Designing a minibinder against a uracil-DNA glycosylase

This site on the uracil-DNA glycosylase of Geladintestivirus 1 poses a mixed chemical problem. Hydrophobic side chains lie among lysines, arginines and asparagines, so a binder must cover greasy surface while leaving polar groups with partners or access to water. Every structure and binding change described here comes from computational modelling of the interface, not from measurement.

Target sequence: MLKNNCNNCALRLFNDKCYNISGNGAWINNAFIIISNIDNNAYKHKDIDFSKQIEIMNSIAISSTGGEKVTDVAYLTPLIKCREINYIADSNTINCCIKNLGIEFKTYNPKYILVTGSAVERFLNTSIHDNLNKIFVTKNNRYYFVNYSPFIKEYDTIKFELFKKYLIKFINVIKTNNMNEYEILRI

Starting binder, 66 residues: MEFDDDDDDSSRRRRQRREFLRMFGKTLKPLYEGIVEDDDDDGDDEVKEEYREELEDIMELAGVKF

Each design edits the baseline, meaning the best binder so far. Edits carry forward only when that design becomes the new baseline.

1. Q: What do E19R, E33A, D40E and K48Y do together? A: Predicted affinity decreases. In the baseline, binder E33 forms a salt bridge with target K99, while binder K48 lies against the like-charged target K106. The edits remove both the attractive pairing and the repulsive one, but the design cannot be placed reliably, so the cause is unresolved.

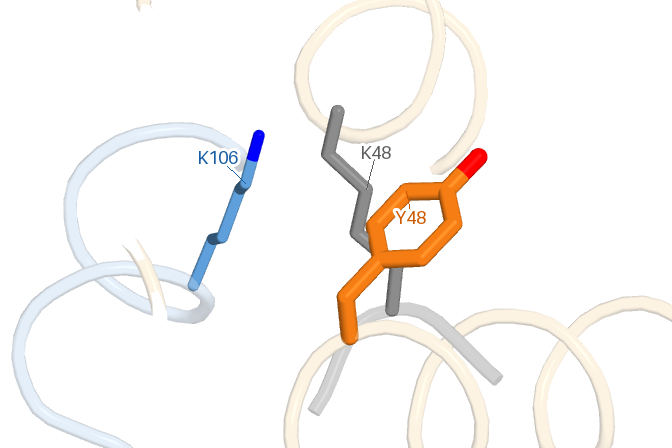
K48Y is shown beside target K106, with the old side chain gray, the new one orange and the target blue. Only one of the repeated predictions is pictured each time, with dashes for its possible hydrogen bonds; the text goes by what most predictions agree on, which may be fewer bonds.

2. Q: How does E54S, in helix 2, fare? A: Predicted affinity falls sharply. The glutamate hydrogen-bonds to target T138, rests against N140 and forms a salt bridge with R142. No dependable pose emerges with serine, which probably lacks the reach and charge to hold these partners together.

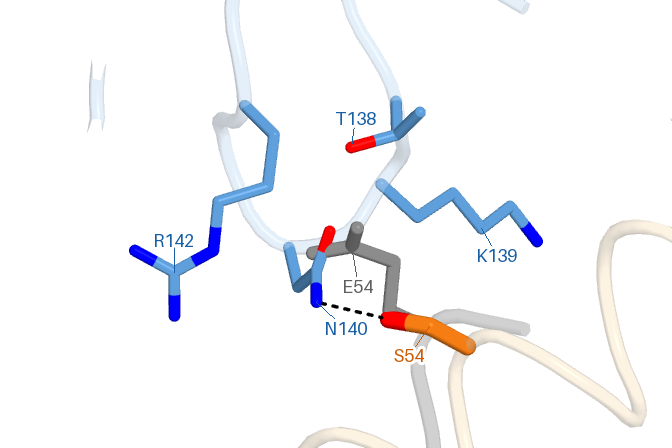
E54S is shown with target T138, K139, N140 and R142.

3. Q: What about E50S, one turn earlier? A: Predicted affinity rises greatly, and this becomes the baseline. Serine keeps the backbone hydrogen bond to target N140 and trades a salt bridge with R142 for hydrogen bonds to both residues. A short hydroxyl side chain seems to suit this spot better than a long acid.

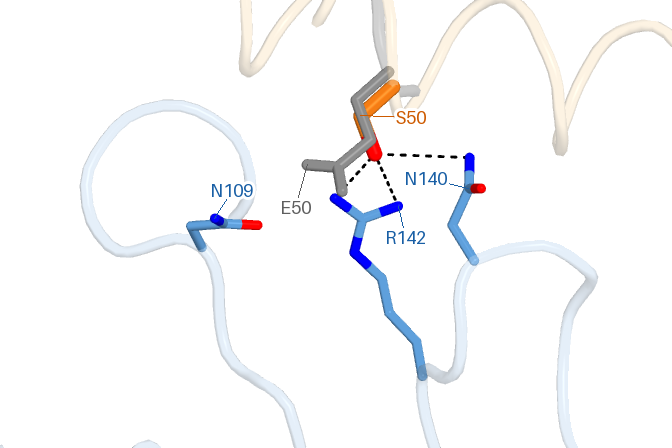
E50S is shown with target N109, N140 and R142.

4. Q: What follows from R13L, L21M, M23E and E54Q? A: The set is predicted to diminish binding. Binder L13 gives up a salt bridge with target E183, and binder Q54 has a hydrogen bond to target R142 in place of a salt bridge. Binder M21 still touches target I187, and binder E23 adds a hydrogen bond to target N125. The lost charge pairs may outweigh that addition, though no edit is isolated.

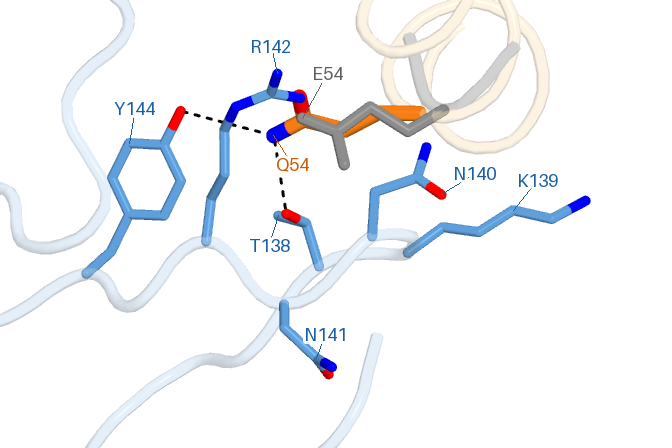
E54Q is shown among target residues including T138, N140 and R142.

5. Q: How do K26Q, E33F, I35L and S50D affect binding? A: Predicted affinity drops steeply. The edits replace the serine bonded to target N140 and R142, the acid paired with target K99, and the isoleucine lying on target G102 and F105. Without a trustworthy bound structure, their effects cannot be separated.

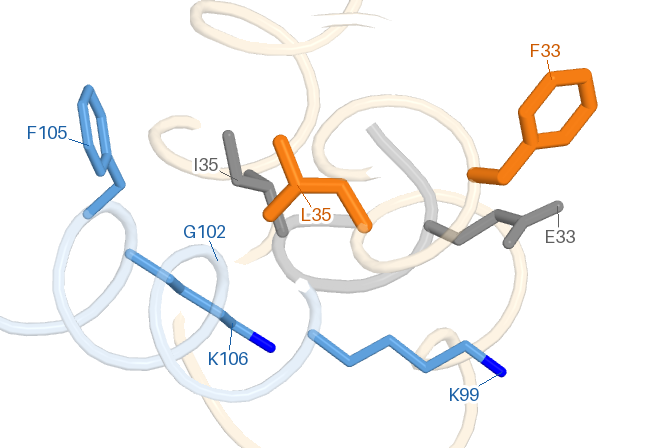
I35L and E33F are shown with target K99, G102, F105 and K106.

6. Q: What comes of Q16F, S50E, Y51F and D57E? A: Predicted affinity falls. Binder F51 still sits against target F105 and R142 but, lacking a hydroxyl, hydrogen-bonds to neither. Binder E57 swaps a salt bridge with target K139 for a bond to its backbone. S50E undoes the edit in design 3 and probably contributes, so the hydroxyl's own value remains uncertain.

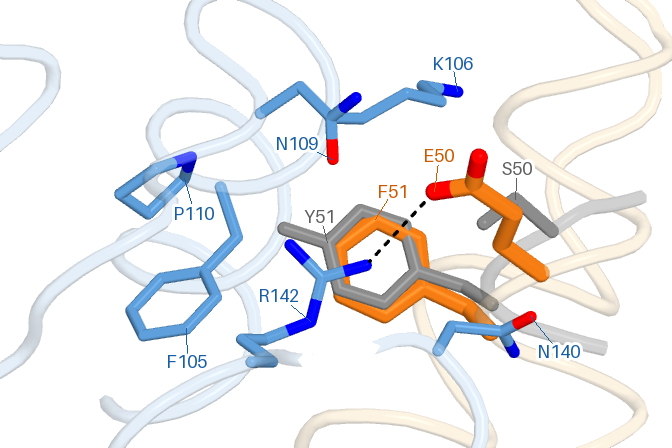
Y51F and S50E are shown with target residues including F105, N109, N140 and R142.

7. Q: What happens with F20M, L21R, T27N and P30A, all in helix 1? A: Predicted affinity increases, and all four enter the baseline. Binder M20 keeps target F136 and I187 as neighbours and also reaches L124 and T126. Binder R21 hydrogen-bonds to the backbone of target I187. Binder N27 bonds to the target backbone at both R122 and F123, where threonine bonded only to F123. Binder A30 stays on target N95 and I98 and may allow a more regular helix than proline. The credit belongs to the group.

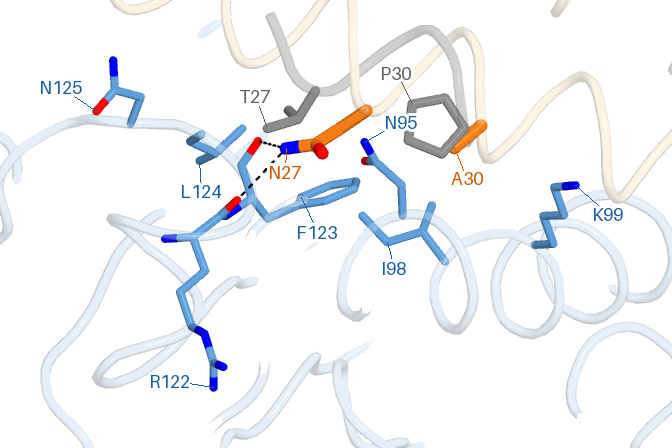
T27N and P30A are shown with target residues including N95, I98, R122 and F123.

8. Q: How does M23G, in the same helix, compare? A: It is predicted to boost binding and joins the baseline. Methionine lies against target N125, whereas glycine only grazes it. The contacts do not explain the gain, particularly as glycine usually destabilizes helices.

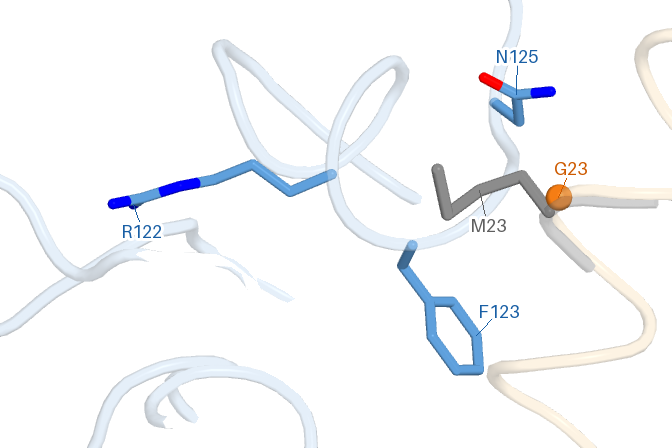
M23G is shown with target R122, F123 and N125.

9. Q: What is the effect of E19Q, G23H, G34K and D38Q? A: Predicted affinity decreases greatly. Two glycines close to the target, one by N125 and the other by K99 and I103, acquire bulky side chains, and the binder's D38 salt bridge with target K106 is removed. Crowding is plausible, but there is no convincing pose in which to check it.

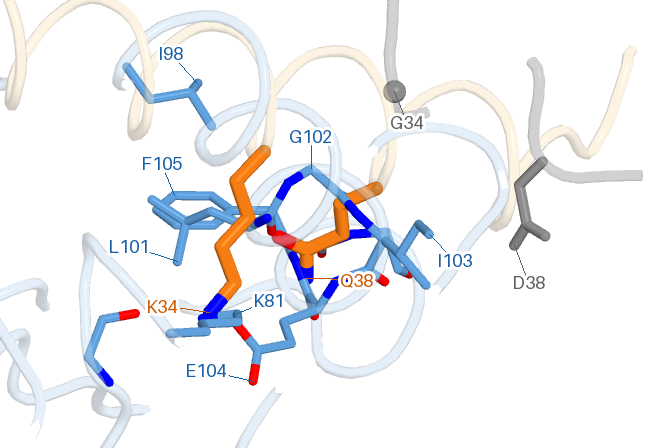
D38Q and G34K are overlaid on the baseline pose, with target residues including G102, I103 and K106.

10. Q: What does D41N, in the binder's loop, do? A: Predicted affinity is about the same, so the baseline stands. Aspartate forms a salt bridge with target K106, which asparagine hardly contacts. This bridge appears dispensable, perhaps because binder D38 pairs with the same lysine.

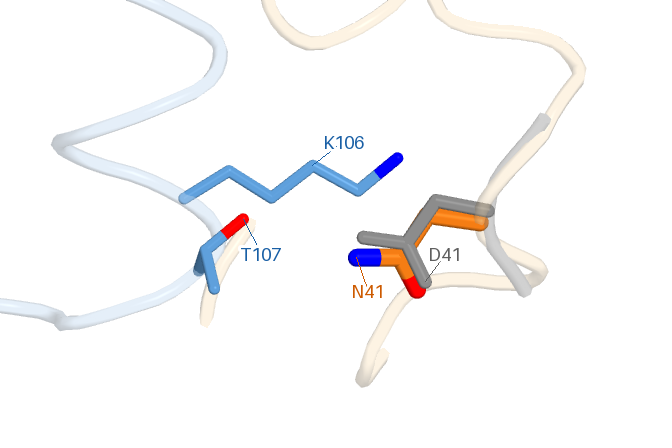
D41N is shown with target K106 and T107.

11. Q: And G34A, in helix 1? A: Predicted affinity falls sharply. Glycine just brushes target K99 and I103, while alanine presses on K99. New contacts form elsewhere with target F136 and Y144, but binder M20 leaves target L124 and I187, and binder E19 loses its backbone bond to target N125. Even a methyl group here may shift how the helix sits.

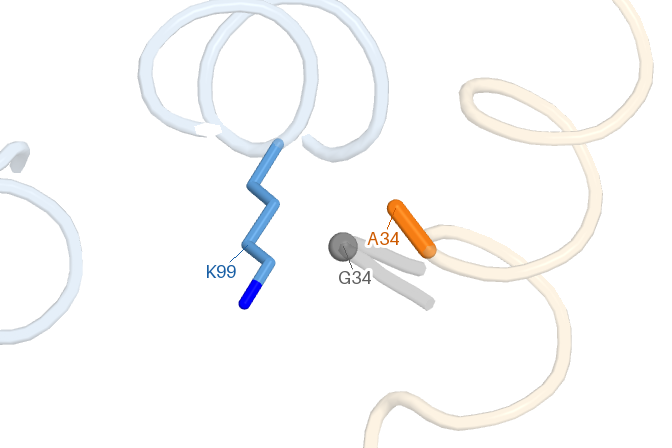
G34A is shown with target K99.

12. Q: How does the loop edit D38E fare? A: Predicted affinity holds roughly steady, and the edit is not kept. The longer acid still touches target I103 but loses the salt bridge with K106. Elsewhere, binder E37 parts from target K99 while binder R13 pairs with target E183, so the changes may offset one another.

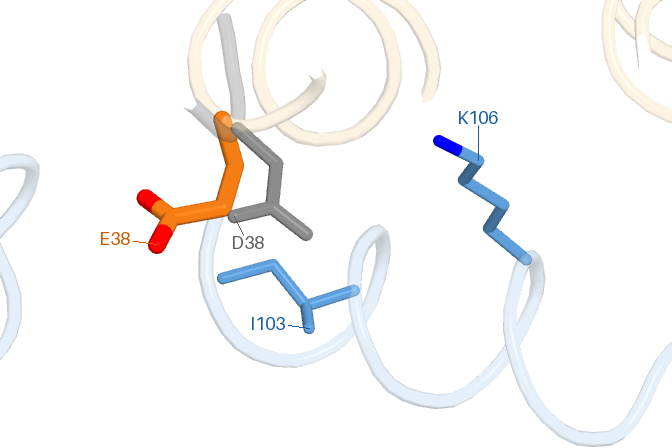
D38E is shown with target I103 and K106.

13. Q: What results from N27W, in helix 1? A: Predicted affinity decreases. Tryptophan reaches a broad hydrophobic patch made of target I34, I98, L101, V115, F123 and Y144, but forfeits asparagine's bonds to the backbone of target R122 and F123. Binder M20 also loses touch with target T126 and I187. The added burial apparently cannot repay the lost bonds and disturbed packing.

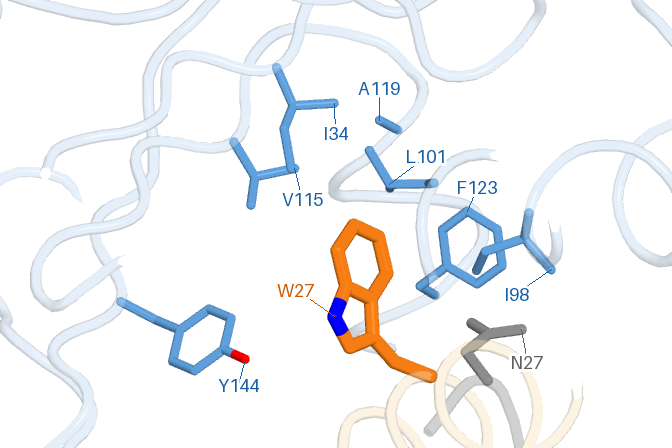
N27W is shown with target residues including I98, L101, F123 and Y144.

14. Q: What does A30S do, one turn further along? A: There is little change in predicted affinity, and alanine stays. Serine rests on the same target residues, N95 and I98, and its hydroxyl gains no hydrogen bond with the target.

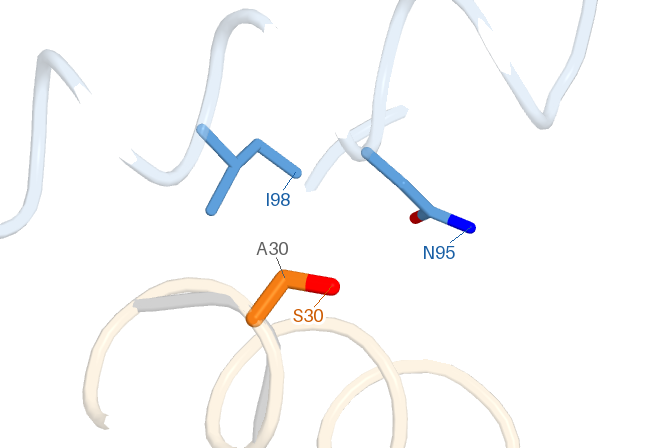
A30S is shown with target N95 and I98.

15. Q: How does E33Q, also in helix 1, compare? A: Predicted binding is essentially unchanged, as is the baseline. Glutamine loses the salt bridge with target K99 but still lies against it. The charge seems to add little, as is common when water competes for an ion pair.

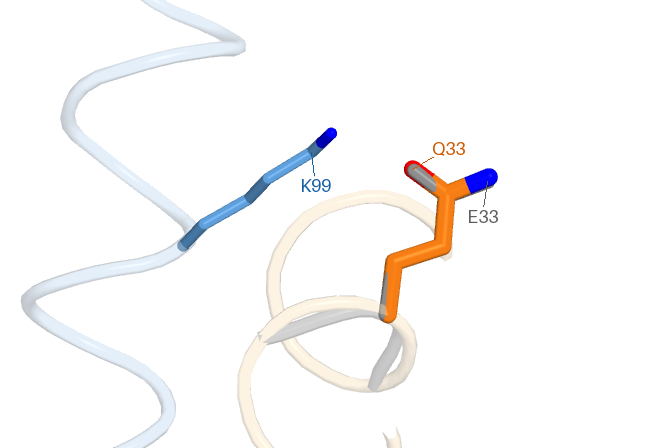
E33Q is shown with target K99.

16. Q: What happens with I58Y, in helix 2? A: It is predicted to diminish binding greatly. Isoleucine only skims target I187, whereas tyrosine packs against both T138 and I187. These added contacts do not account for the loss, though the ring may be too bulky for the position.

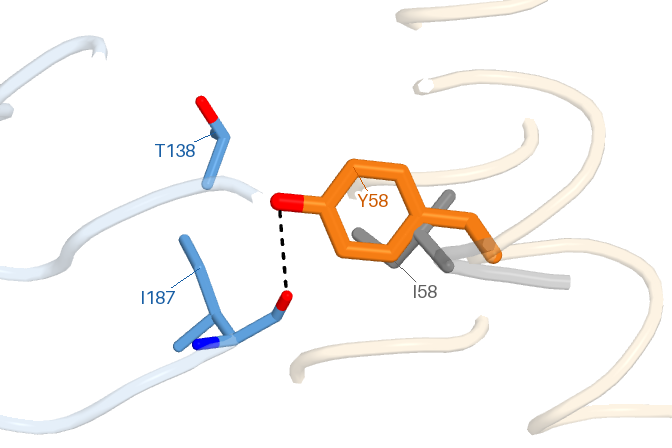
I58Y is shown with target T138 and I187.

17. Q: What is the effect of A30L, in helix 1? A: Predicted affinity stays about level, so the baseline keeps alanine. Leucine meets target N95 and I98 just as alanine and serine do, which suggests a tolerant position with little to gain from extra size.

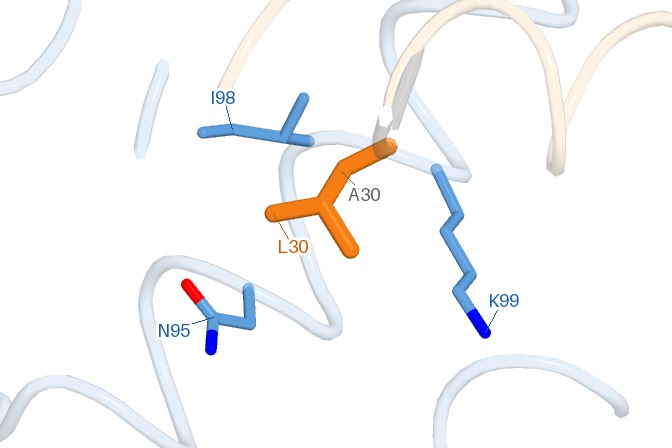
A30L is shown with target N95, I98 and K99.

The best binder overall is design 8, which carries F20M, L21R, M23G, T27N, P30A and E50S. Its predicted affinity is far above that of the start, and its interface is modelled with confidence.

Final sequence: MEFDDDDDDSSRRRRQRREMRRGFGKNLKALYEGIVEDDDDDGDDEVKESYREELEDIMELAGVKF

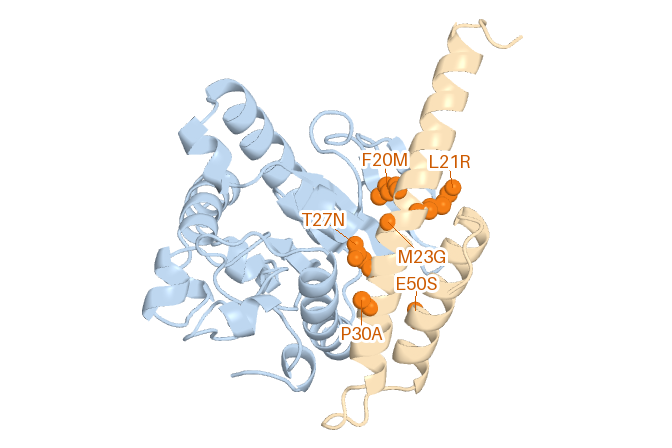
The whole final complex is shown with the target pale blue, the binder pale orange and the side chains that differ from the start as orange spheres.

What does this target want from a binder? Along helix 1, the predictions favor hydrophobic cover combined with hydrogen bonds to the target backbone. Binder M20, F24 and L31 cover target I98, L101, F105, F123, L124, F136 and I187, although F24 and L31 are never varied. Binder R21 and N27 supply backbone bonds, with R21 reaching target R186 in the final model. Glycine is favored at binder positions 23 and 34, while position 30 accepts alanine, serine or leucine.

Along helix 2, the predictions favor a polar network around target T138, N140 and R142: a small serine at binder position 50, glutamate at 54 and, less certainly, tyrosine at 51. The salt bridges from binder positions 33, 38 and 41 to target lysines each seem expendable on their own. The predictions argue against shortening binder E54 to serine, adding even a methyl group at 34, or placing large aromatic rings at 27 or 58, where more contact comes with weaker predicted binding.